# Nanobody mutations at a loop-and-helix site on a bacterial tautomerase family protein

A loop leucine, cradled by both CDR3 and framework residues of the starting nanobody, marked this site on the target, a bacterial tautomerase family protein. All structures and binding outcomes here were computed, and none was measured.

Target sequence: MPLSKIEVCYSHLPTTVQALMNAVIQAQREVLQIPEHDRHIRYIEHRPEHFWIPPNKSQKYTLIEICMFYGRSIETKKKLYQTLVKNLTELGIPKDDIFILLQEQALENWGIRGGIAASEIDLGFKVEI

Starting nanobody: QVQLQESGGGLVQAGGSLRLSCAASGYTGGFFNMGWYRQAPGKEREFVAAIFLGGIIYYADSVKGRFTISRDNAKNTVYLQMNSLKPEDTAVYYCAAEAFTGDERIYWGQGTQVTVSS

Co-folded model of the target and the binder:
């Protein structure tokens, strides 16, 4: 159940936007073993004057933020970064324009099922290390 | 100067078929996304199909199973095979492409009319 954002200042074709969101979700499915219908992703296009790009980056600079349950191993995280970069470069985003931030949150920080802390619920799985 | 030119539109009876083509000229780089959109009178332009350089394909739900998109990367050309046409498919069909590089990276064709009579 990761919560994901893609943030850009470049106006892609609508189908490219759909493909970018699918690429992020597919990386999560493959690496984190997320259920097929568990898709929580937002796509945010900024006005270029409100999106300062670091030096040596192009206008295709793409920020990816993923908030997820705490407890994944560093090996899993590394594989996730690599899979995200692979999927996005196949869609024409230069690999040097891809920036990824993971934010891990303990189960008590997730209010789900109408306001219940996830730490208080048997979710039927354990996060793998 | 990059140009996208559609061809293959026309008048066809319901249940018939048409094949649209869109050729790009004036650009020597590649397009990672080529596709088709359509606009019926009084409606917003809507997505139909897209094909990426790596072979990933998307279809609108309304055309799945009836339309097939393909591309010839050497010719920078995208095709749309439209089978089992319905009157609701009547629209101007626009080719669109997104380039890897260049100052203007999204290109649109002028459109080709498809009319499906009942």
């Amino acid at each position: 159940m990761p919560l994901s954002k893609i943030e850009v200042c470049y106006s892609h074709l609508p189908t490219t936007v759909q493909a970018l969101m699918n690429a992020v979700i597919q990386a999560q499915r493959e690496v984190l073993q997320i259920p097929e219908h568990d898709r929580h992703i937002r796509y945010i296009e900024h006005r270029p004057e409100h999106f300062w790009i670091p030096p040596n980056k192009s206008q295709k600079y793409t920020l990816i933020e993923i908030c997820m349950f705490y407890g994944r191993s560093i090996e899993t995280k590394k594989k996730l970064y690599q899979t995200l970069v692979k999927n996005l470069t196949e869609l024409g985003i230069p690999k040097d324009d891809i920036f990824i931030l993971l934010q891990e949150q303990a189960l008590e920080n997730w209010g789900i099922r109408g306001g219940i802390a996830a730490s208080e619920i048997d979710l039927g799985f354990k996060v793998e290390i | 100067q990059v140009q996208l030119q559609e061809s293959g539109g026309g008048l066809v009876q319901a249940g018939g078929s048409l094949r649209l083509s869109c050729a790009a000229s004036g650009y020597t780089g590649g397009f990672f996304n080529m596709g088709w959109y359509r606009q019926a009178p009084g409606k917003e332009r809507e997505f139909v199909a897209a094909i990426f350089l790596g072979g990933i394909i998307y279809y609108a739900d309304s055309v799945k199973g009836r339309f097939t998109i393909s591309r010839d990367n050497a010719k920078n050309t995208v095709y749309l095979q439209m089978n089992s046409l319905k009157p609701e498919d009547t629209a101007v069909y626009y080719c669109a492409a997104e380039a890897f590089t260049g100052d203007e990276r999204i290109y649109w064709g002028q459109g080709t009319q498809v009319t499906v009579s009942s």

Numbering runs sequentially along each chain, without an antibody scheme. That leucine, target Leu13, lay beside His12 and led into a helix bearing Thr15, Thr16 and Ala19. Target Ser58 to Lys60 and Glu90 to Pro94 lay alongside. Each variant was made from, and compared with, the best design so far, called the working design.

## p.Phe32Tyr

Binder Phe32, in CDR1, rested against target Thr16, Leu91 and Gly92. Tyrosine was predicted to weaken binding and was dropped. The variant could not be placed reliably; its added hydroxyl may have been hard to accommodate there.

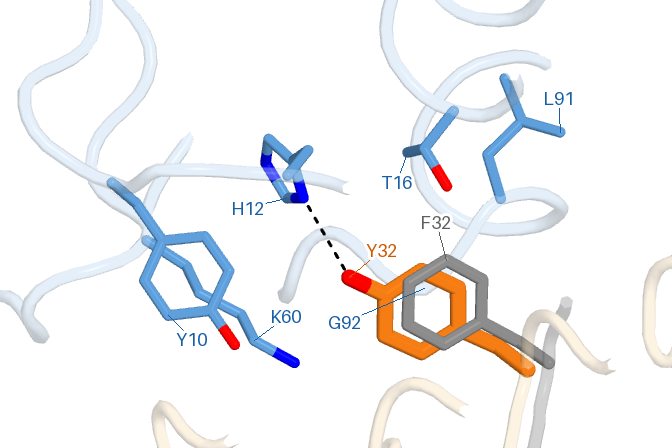
Binder p.Phe32Tyr (old side chain gray, new orange) with target Tyr10, His12, Thr16, Lys60, Leu91 and Gly92 (blue). These views use one predicted model apiece and draw its polar contacts as dashes; the text goes by what most predictions agree on, which may be fewer bonds.

## p.Phe32Ile + p.Tyr58Ser

The same phenylalanine was replaced along with CDR2 Tyr58, which contacted target Ala19. The modelled interface deteriorated sharply, and both mutations were discarded. No dependable pose emerged. Removing both rings plausibly cost packing surface, though their shares could not be separated.

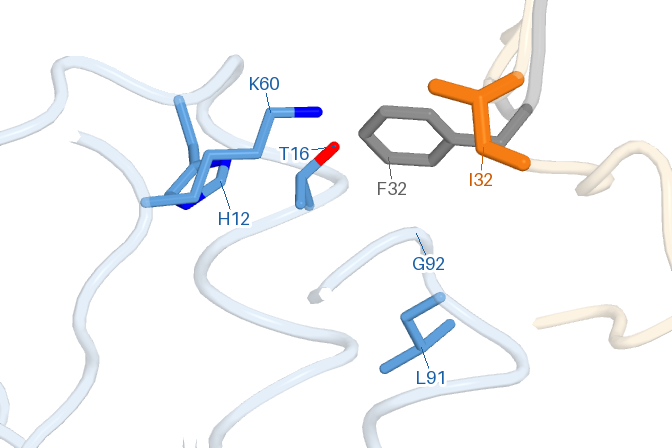
The p.Phe32Ile mutation with target His12, Thr16, Lys60, Leu91 and Gly92.

## p.Tyr58His

Binder Tyr58, against target Ala19, was now changed alone. Histidine underperformed in silico, so the starting sequence remained the working design. The binding geometry was uncertain, but a more polar ring might be a poorer partner for alanine's methyl group.

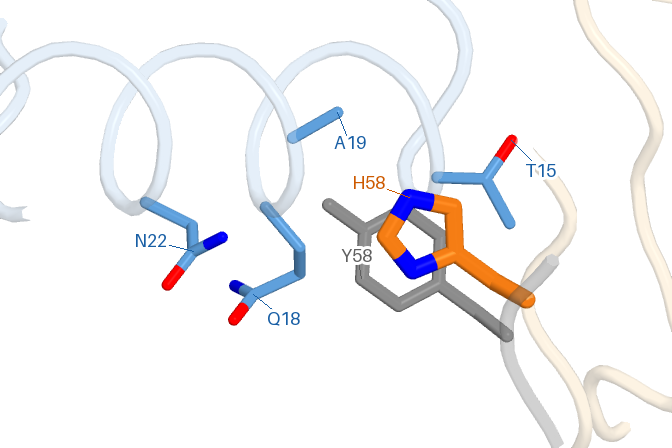
The p.Tyr58His mutation with target Thr15, Gln18, Ala19 and Asn22.

## p.Thr101Arg + p.Glu104Arg

Neither Thr101 nor Glu104, both in CDR3, had a persistent target contact. The double mutation was predicted to strengthen binding greatly and became the working design.

Arg101 only grazed target Gln59, and Arg104 found no steady partner. Elsewhere, binder Phe32 gained contact with target Lys60 and Ile93, and binder Asn33 with target Leu13, while binder Phe100 lost its backbone hydrogen bond to target Lys60 and its contact with Gly92. Altered charge or loop shape may have reseated the nanobody, but neither arginine could be credited individually.

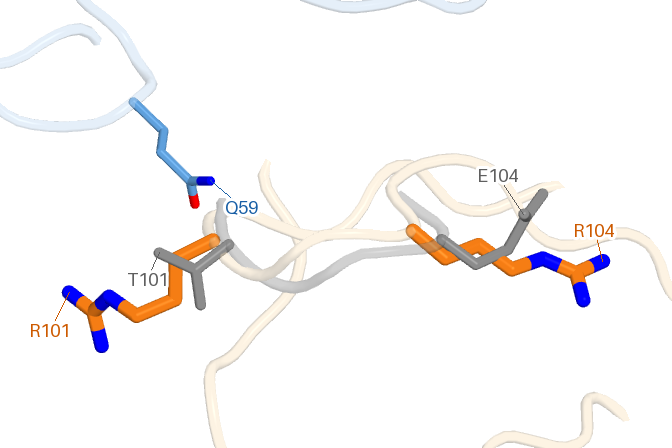
The p.Thr101Arg + p.Glu104Arg mutations near target Gln59, with the old binder laid onto the new pose.

## p.Asn33Met

CDR1 Asn33 hydrogen-bonded to target Thr15 and Thr16 and lay against Leu13. Methionine was predicted to destabilize the complex severely and was not kept.

It merely brushed target Leu13 and Thr16, without either hydrogen bond. Other contacts shifted, and the backbone bond between binder Gly54 and target Leu91 disappeared. The short amide probably satisfied the threonines in a way that a longer, nonpolar chain could not.

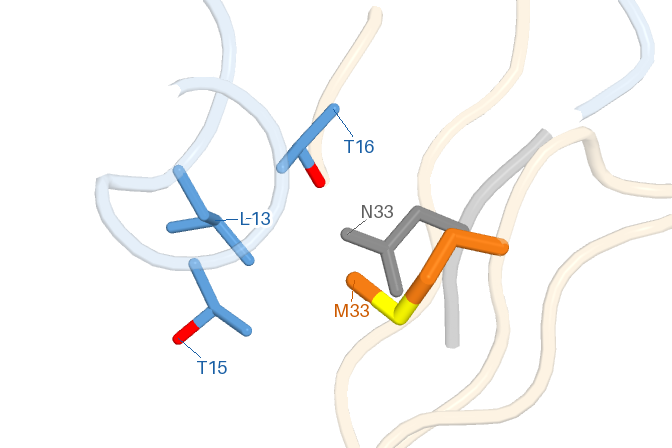
The p.Asn33Met mutation with target Leu13, Thr15 and Thr16.

## p.Arg105Leu

CDR3 Arg105 leaned on target Tyr10, close to the like charge of target Lys60. With leucine the modelled interface improved, and the mutation was carried forward.

Leu105 contacted target Tyr10 and Gln59. Binder Ala99 gained a backbone hydrogen bond to target Lys60, and binder Tyr37 a contact with target Pro14. Leucine likely relieved charge repulsion while preserving packing against the tyrosine.

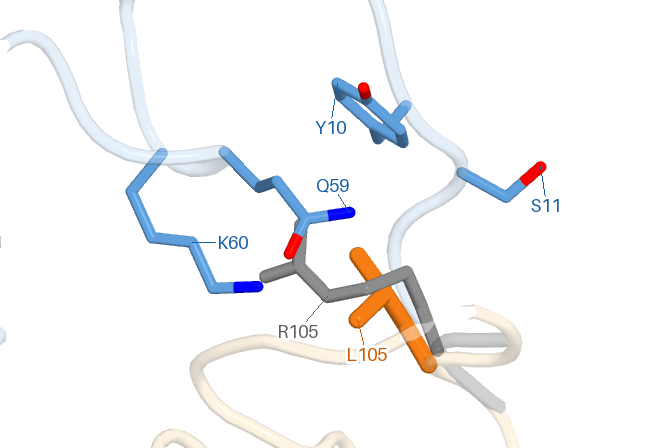
The p.Arg105Leu mutation with target Tyr10, Ser11, Gln59 and Lys60.

## p.Tyr58Ser + p.Gly102Ala

Binder Tyr58 now lay against target Gln18 and Ala19, and the backbone of CDR3 Gly102 hydrogen-bonded to target Gln59. This variant underperformed badly in silico and was set aside. Its placement was unresolved. Serine may have left the helix uncovered, or alanine may have restricted a backbone shape open to glycine.

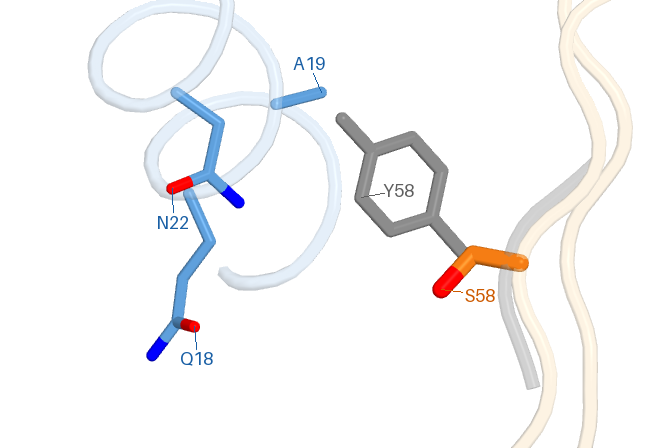
The p.Tyr58Ser mutation with target Gln18, Ala19 and Asn22.

## p.Ile56Thr + p.Tyr58Leu

In CDR2, Ile56 contacted target Glu90 and Leu91, and Tyr58 covered target Gln18 and Ala19. The pair was predicted to stabilize the complex and joined the working design.

Thr56 kept the contact with target Leu91 and hydrogen-bonded to the Glu90 backbone through both its own backbone and its side chain. Leu58 only skimmed target Thr15 and Ala19, while binder Tyr37 gained contact with Thr15. Threonine, branched like isoleucine but carrying a hydroxyl, offered a plausible explanation, although neither mutation was tested alone.

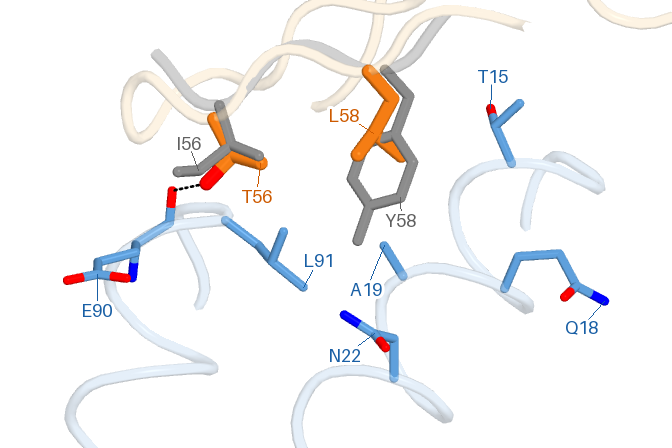
The p.Ile56Thr + p.Tyr58Leu mutations with target Thr15, Gln18, Ala19, Asn22, Glu90 and Leu91.

## p.Phe100Pro + p.Ile106Leu

In CDR3, Phe100 sat against target Ser58, Lys60 and Pro94, and Ile106 against target Ser11, His12 and Leu13. Predicted binding weakened substantially, and neither mutation was retained.

Leu106 preserved isoleucine's contacts, whereas Pro100 scarcely reached target Gln59 and Lys60. Loss of the aromatic ring, or proline's backbone constraint, was therefore the likelier cause, though unproven.

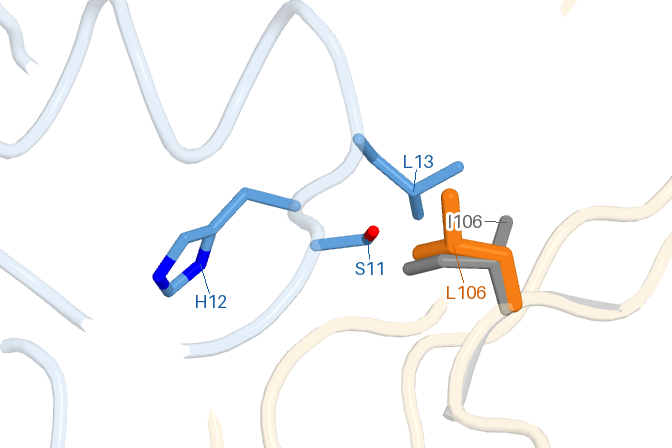
The p.Ile106Leu mutation with target Ser11, His12 and Leu13.

## p.Leu53Gly + p.Gly102Ser

CDR2 Leu53 lightly touched target Leu91 and Gly92, and binder Gly102 made its backbone bond to target Gln59. The modelled interface deteriorated markedly, leaving the working design unchanged.

Gly53 kept those light contacts, but Ser102 only grazed target Gln59. Binder Asn33 and Tyr37 lost hydrogen bonds to target Thr15, and Asn33 lost contact with target Leu13. Adding glycine to one loop and removing it from another may have disturbed the wider fit.

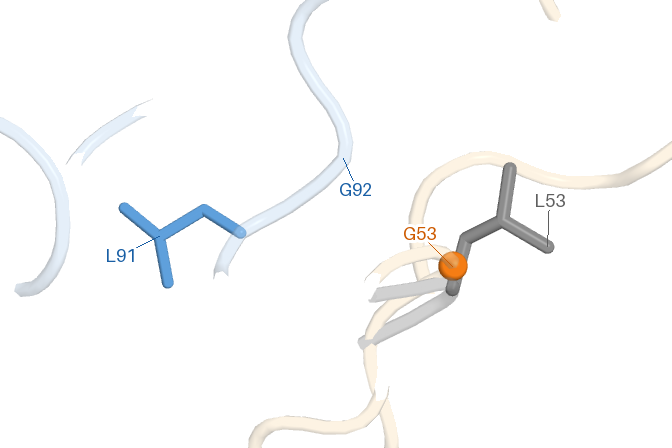
The p.Leu53Gly mutation with target Leu91 and Gly92.

## p.Phe32Ala + p.Phe52Met

Binder Phe32 spanned target Thr16, Lys60 and Leu91 to Ile93, while CDR2 Phe52 met target Thr16, Ala19 and Leu91. Replacing both was predicted to destabilize the complex heavily, and the variant was rejected. It yielded no trustworthy arrangement, perhaps because a methyl group and a flexible chain could not fill the space left by the rings.

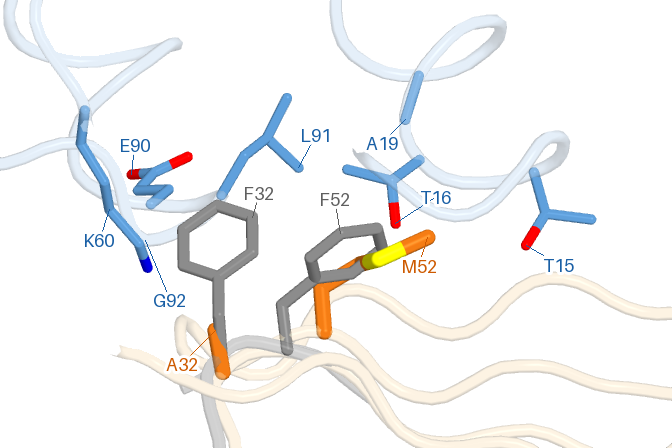
The p.Phe32Ala + p.Phe52Met mutations with target Thr15, Thr16, Ala19, Lys60, Glu90, Leu91 and Gly92.

## p.Gly55Lys + p.Phe100Gln

CDR2 Gly55 made a glancing contact with target Glu90, and binder Phe100 rested on target Ser58, Lys60 and Pro94. The variant underperformed in silico and was not adopted.

Despite their opposite charges, Lys55 formed no salt bridge with target Glu90 and only brushed it. Gln100 made faint contact with target Gln59 and Lys60. Lost ring packing again seemed a likely contributor.

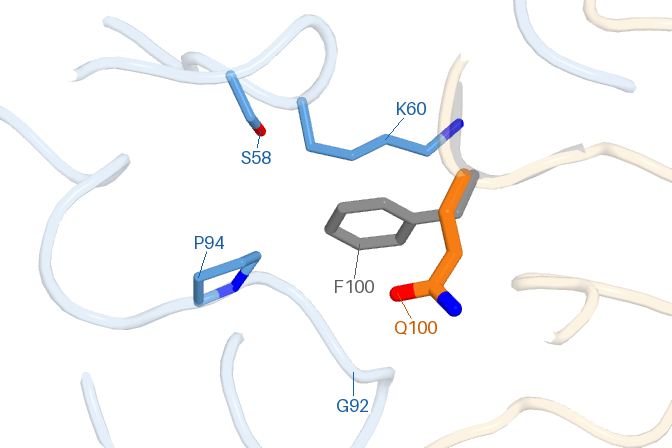
The p.Phe100Gln mutation with target Ser58, Lys60, Gly92 and Pro94.

## p.Arg101Asp

Binder Arg101 had only marginal contact with target Gln59. Aspartate was predicted to weaken binding considerably, so arginine stayed.

Asp101 had no steady partner. Binder Phe100 gained contact with target Tyr10, but binder Asn33 lost target Leu13, and binder Tyr37 lost its packing against target Thr15 and its bond to that residue's backbone. Local contacts did not explain so large an effect; charge or loop conformation may have acted indirectly.

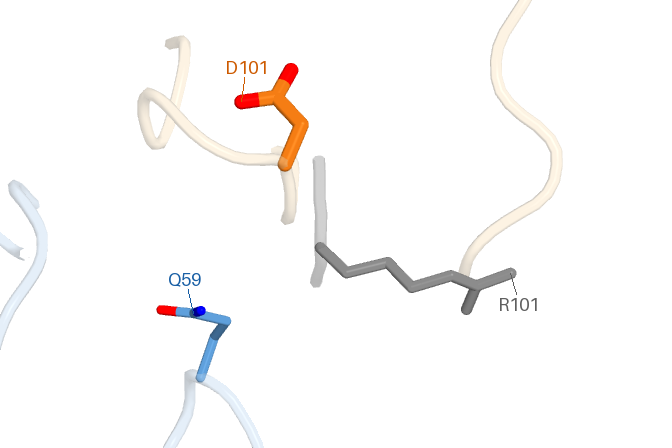
The p.Arg101Asp mutation with target Gln59.

## p.Ala50Lys + p.Leu58Phe

In CDR2, Ala50 abutted target Thr15, and Leu58 skimmed target Thr15 and Ala19. The modelled interface deteriorated steeply, and the pair was abandoned. The pose was unreliable. Because earlier designs had accommodated a ring at binder position 58, crowding by the long, charged lysine was the stronger suspect.

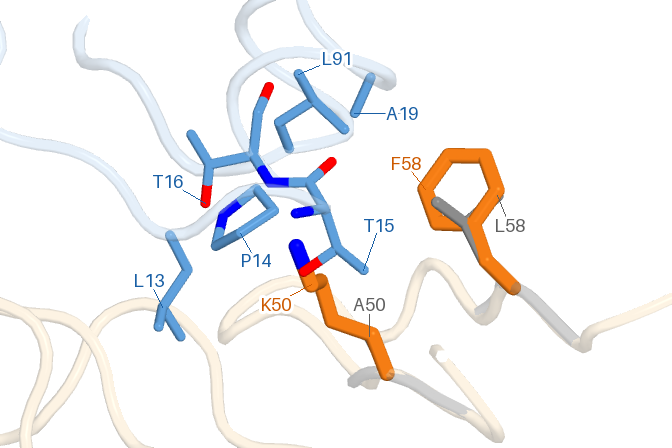
The p.Ala50Lys + p.Leu58Phe variant laid onto the earlier pose, with target Leu13, Pro14, Thr15, Thr16, Ala19 and Leu91.

## p.Phe32Leu + p.Phe52Tyr

Binder Phe32 and Phe52 shared target Thr16 and Leu91, with Phe32 also reaching Lys60, Gly92 and Ile93, and Phe52 reaching Ala19. The variant fell far short of the working design in silico and was dropped.

Leu32 retained only target Gly92. Tyr52 gained a hydrogen bond to target Thr16 but lost Ala19. Binder Asn33 and Tyr37 lost bonds to target Thr15, and Asn33 lost target Leu13. The new bond apparently could not offset these losses.

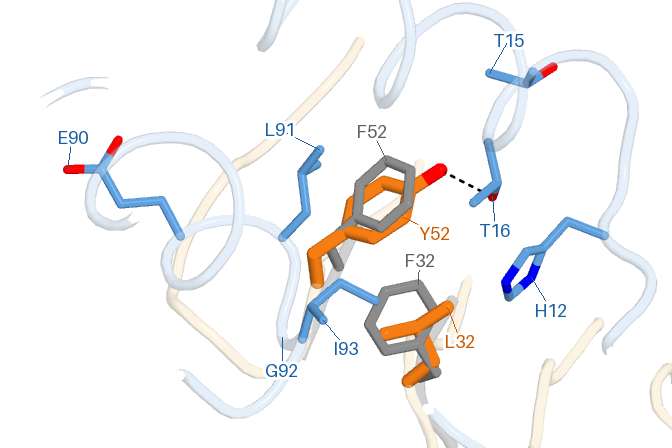
The p.Phe32Leu + p.Phe52Tyr mutations with target His12, Thr15, Thr16, Glu90, Leu91, Gly92 and Ile93.

## Final design and site preferences

The best design carried p.Ile56Thr + p.Tyr58Leu + p.Thr101Arg + p.Glu104Arg + p.Arg105Leu. It far outperformed the start in silico, with a confidently predicted interface.

Final nanobody: QVQLQESGGGLVQAGGSLRLSCAASGYTGGFFNMGWYRQAPGKEREFVAAIFLGGTILYADSVKGRFTISRDNAKNTVYLQMNSLKPEDTAVYYCAAEAFRGDRLIYWGQGTQVTVSS

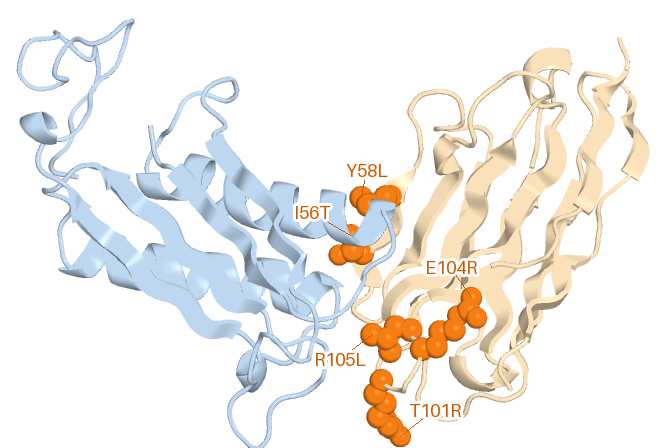
The final complex, with the target pale blue, the binder pale orange and side chains differing from the start as orange spheres.

The predictions favored a polar center surrounded by hydrophobic packing. Binder Asn33 and Tyr37 hydrogen-bonded to target Thr15, and binder Asn33 and Glu98 to target Thr16. Glu98 also bonded to target His12 and the Leu13 backbone and formed a salt bridge with Lys60. Binder Ala96, Ile106 and Trp108 covered target Leu13. Of these binder positions, only 33 and 106 were varied.

Around that center, the models favored binder phenylalanines at 32 and 52 against target Thr16 and Leu91, and at 100 against target Lys60 and Pro94. They preferred uncharged leucine at binder 105 beside target Tyr10, and arginine over aspartate at binder 101. Evidence from paired mutations also supported binder Arg104, small Ala50, flexible Gly102, and hydroxyl-bearing Thr56 together with Leu58. The predictions argued against replacing those phenylalanines, removing the amide at binder 33, crowding target Thr15, or placing a positive charge at binder 105 near target Lys60.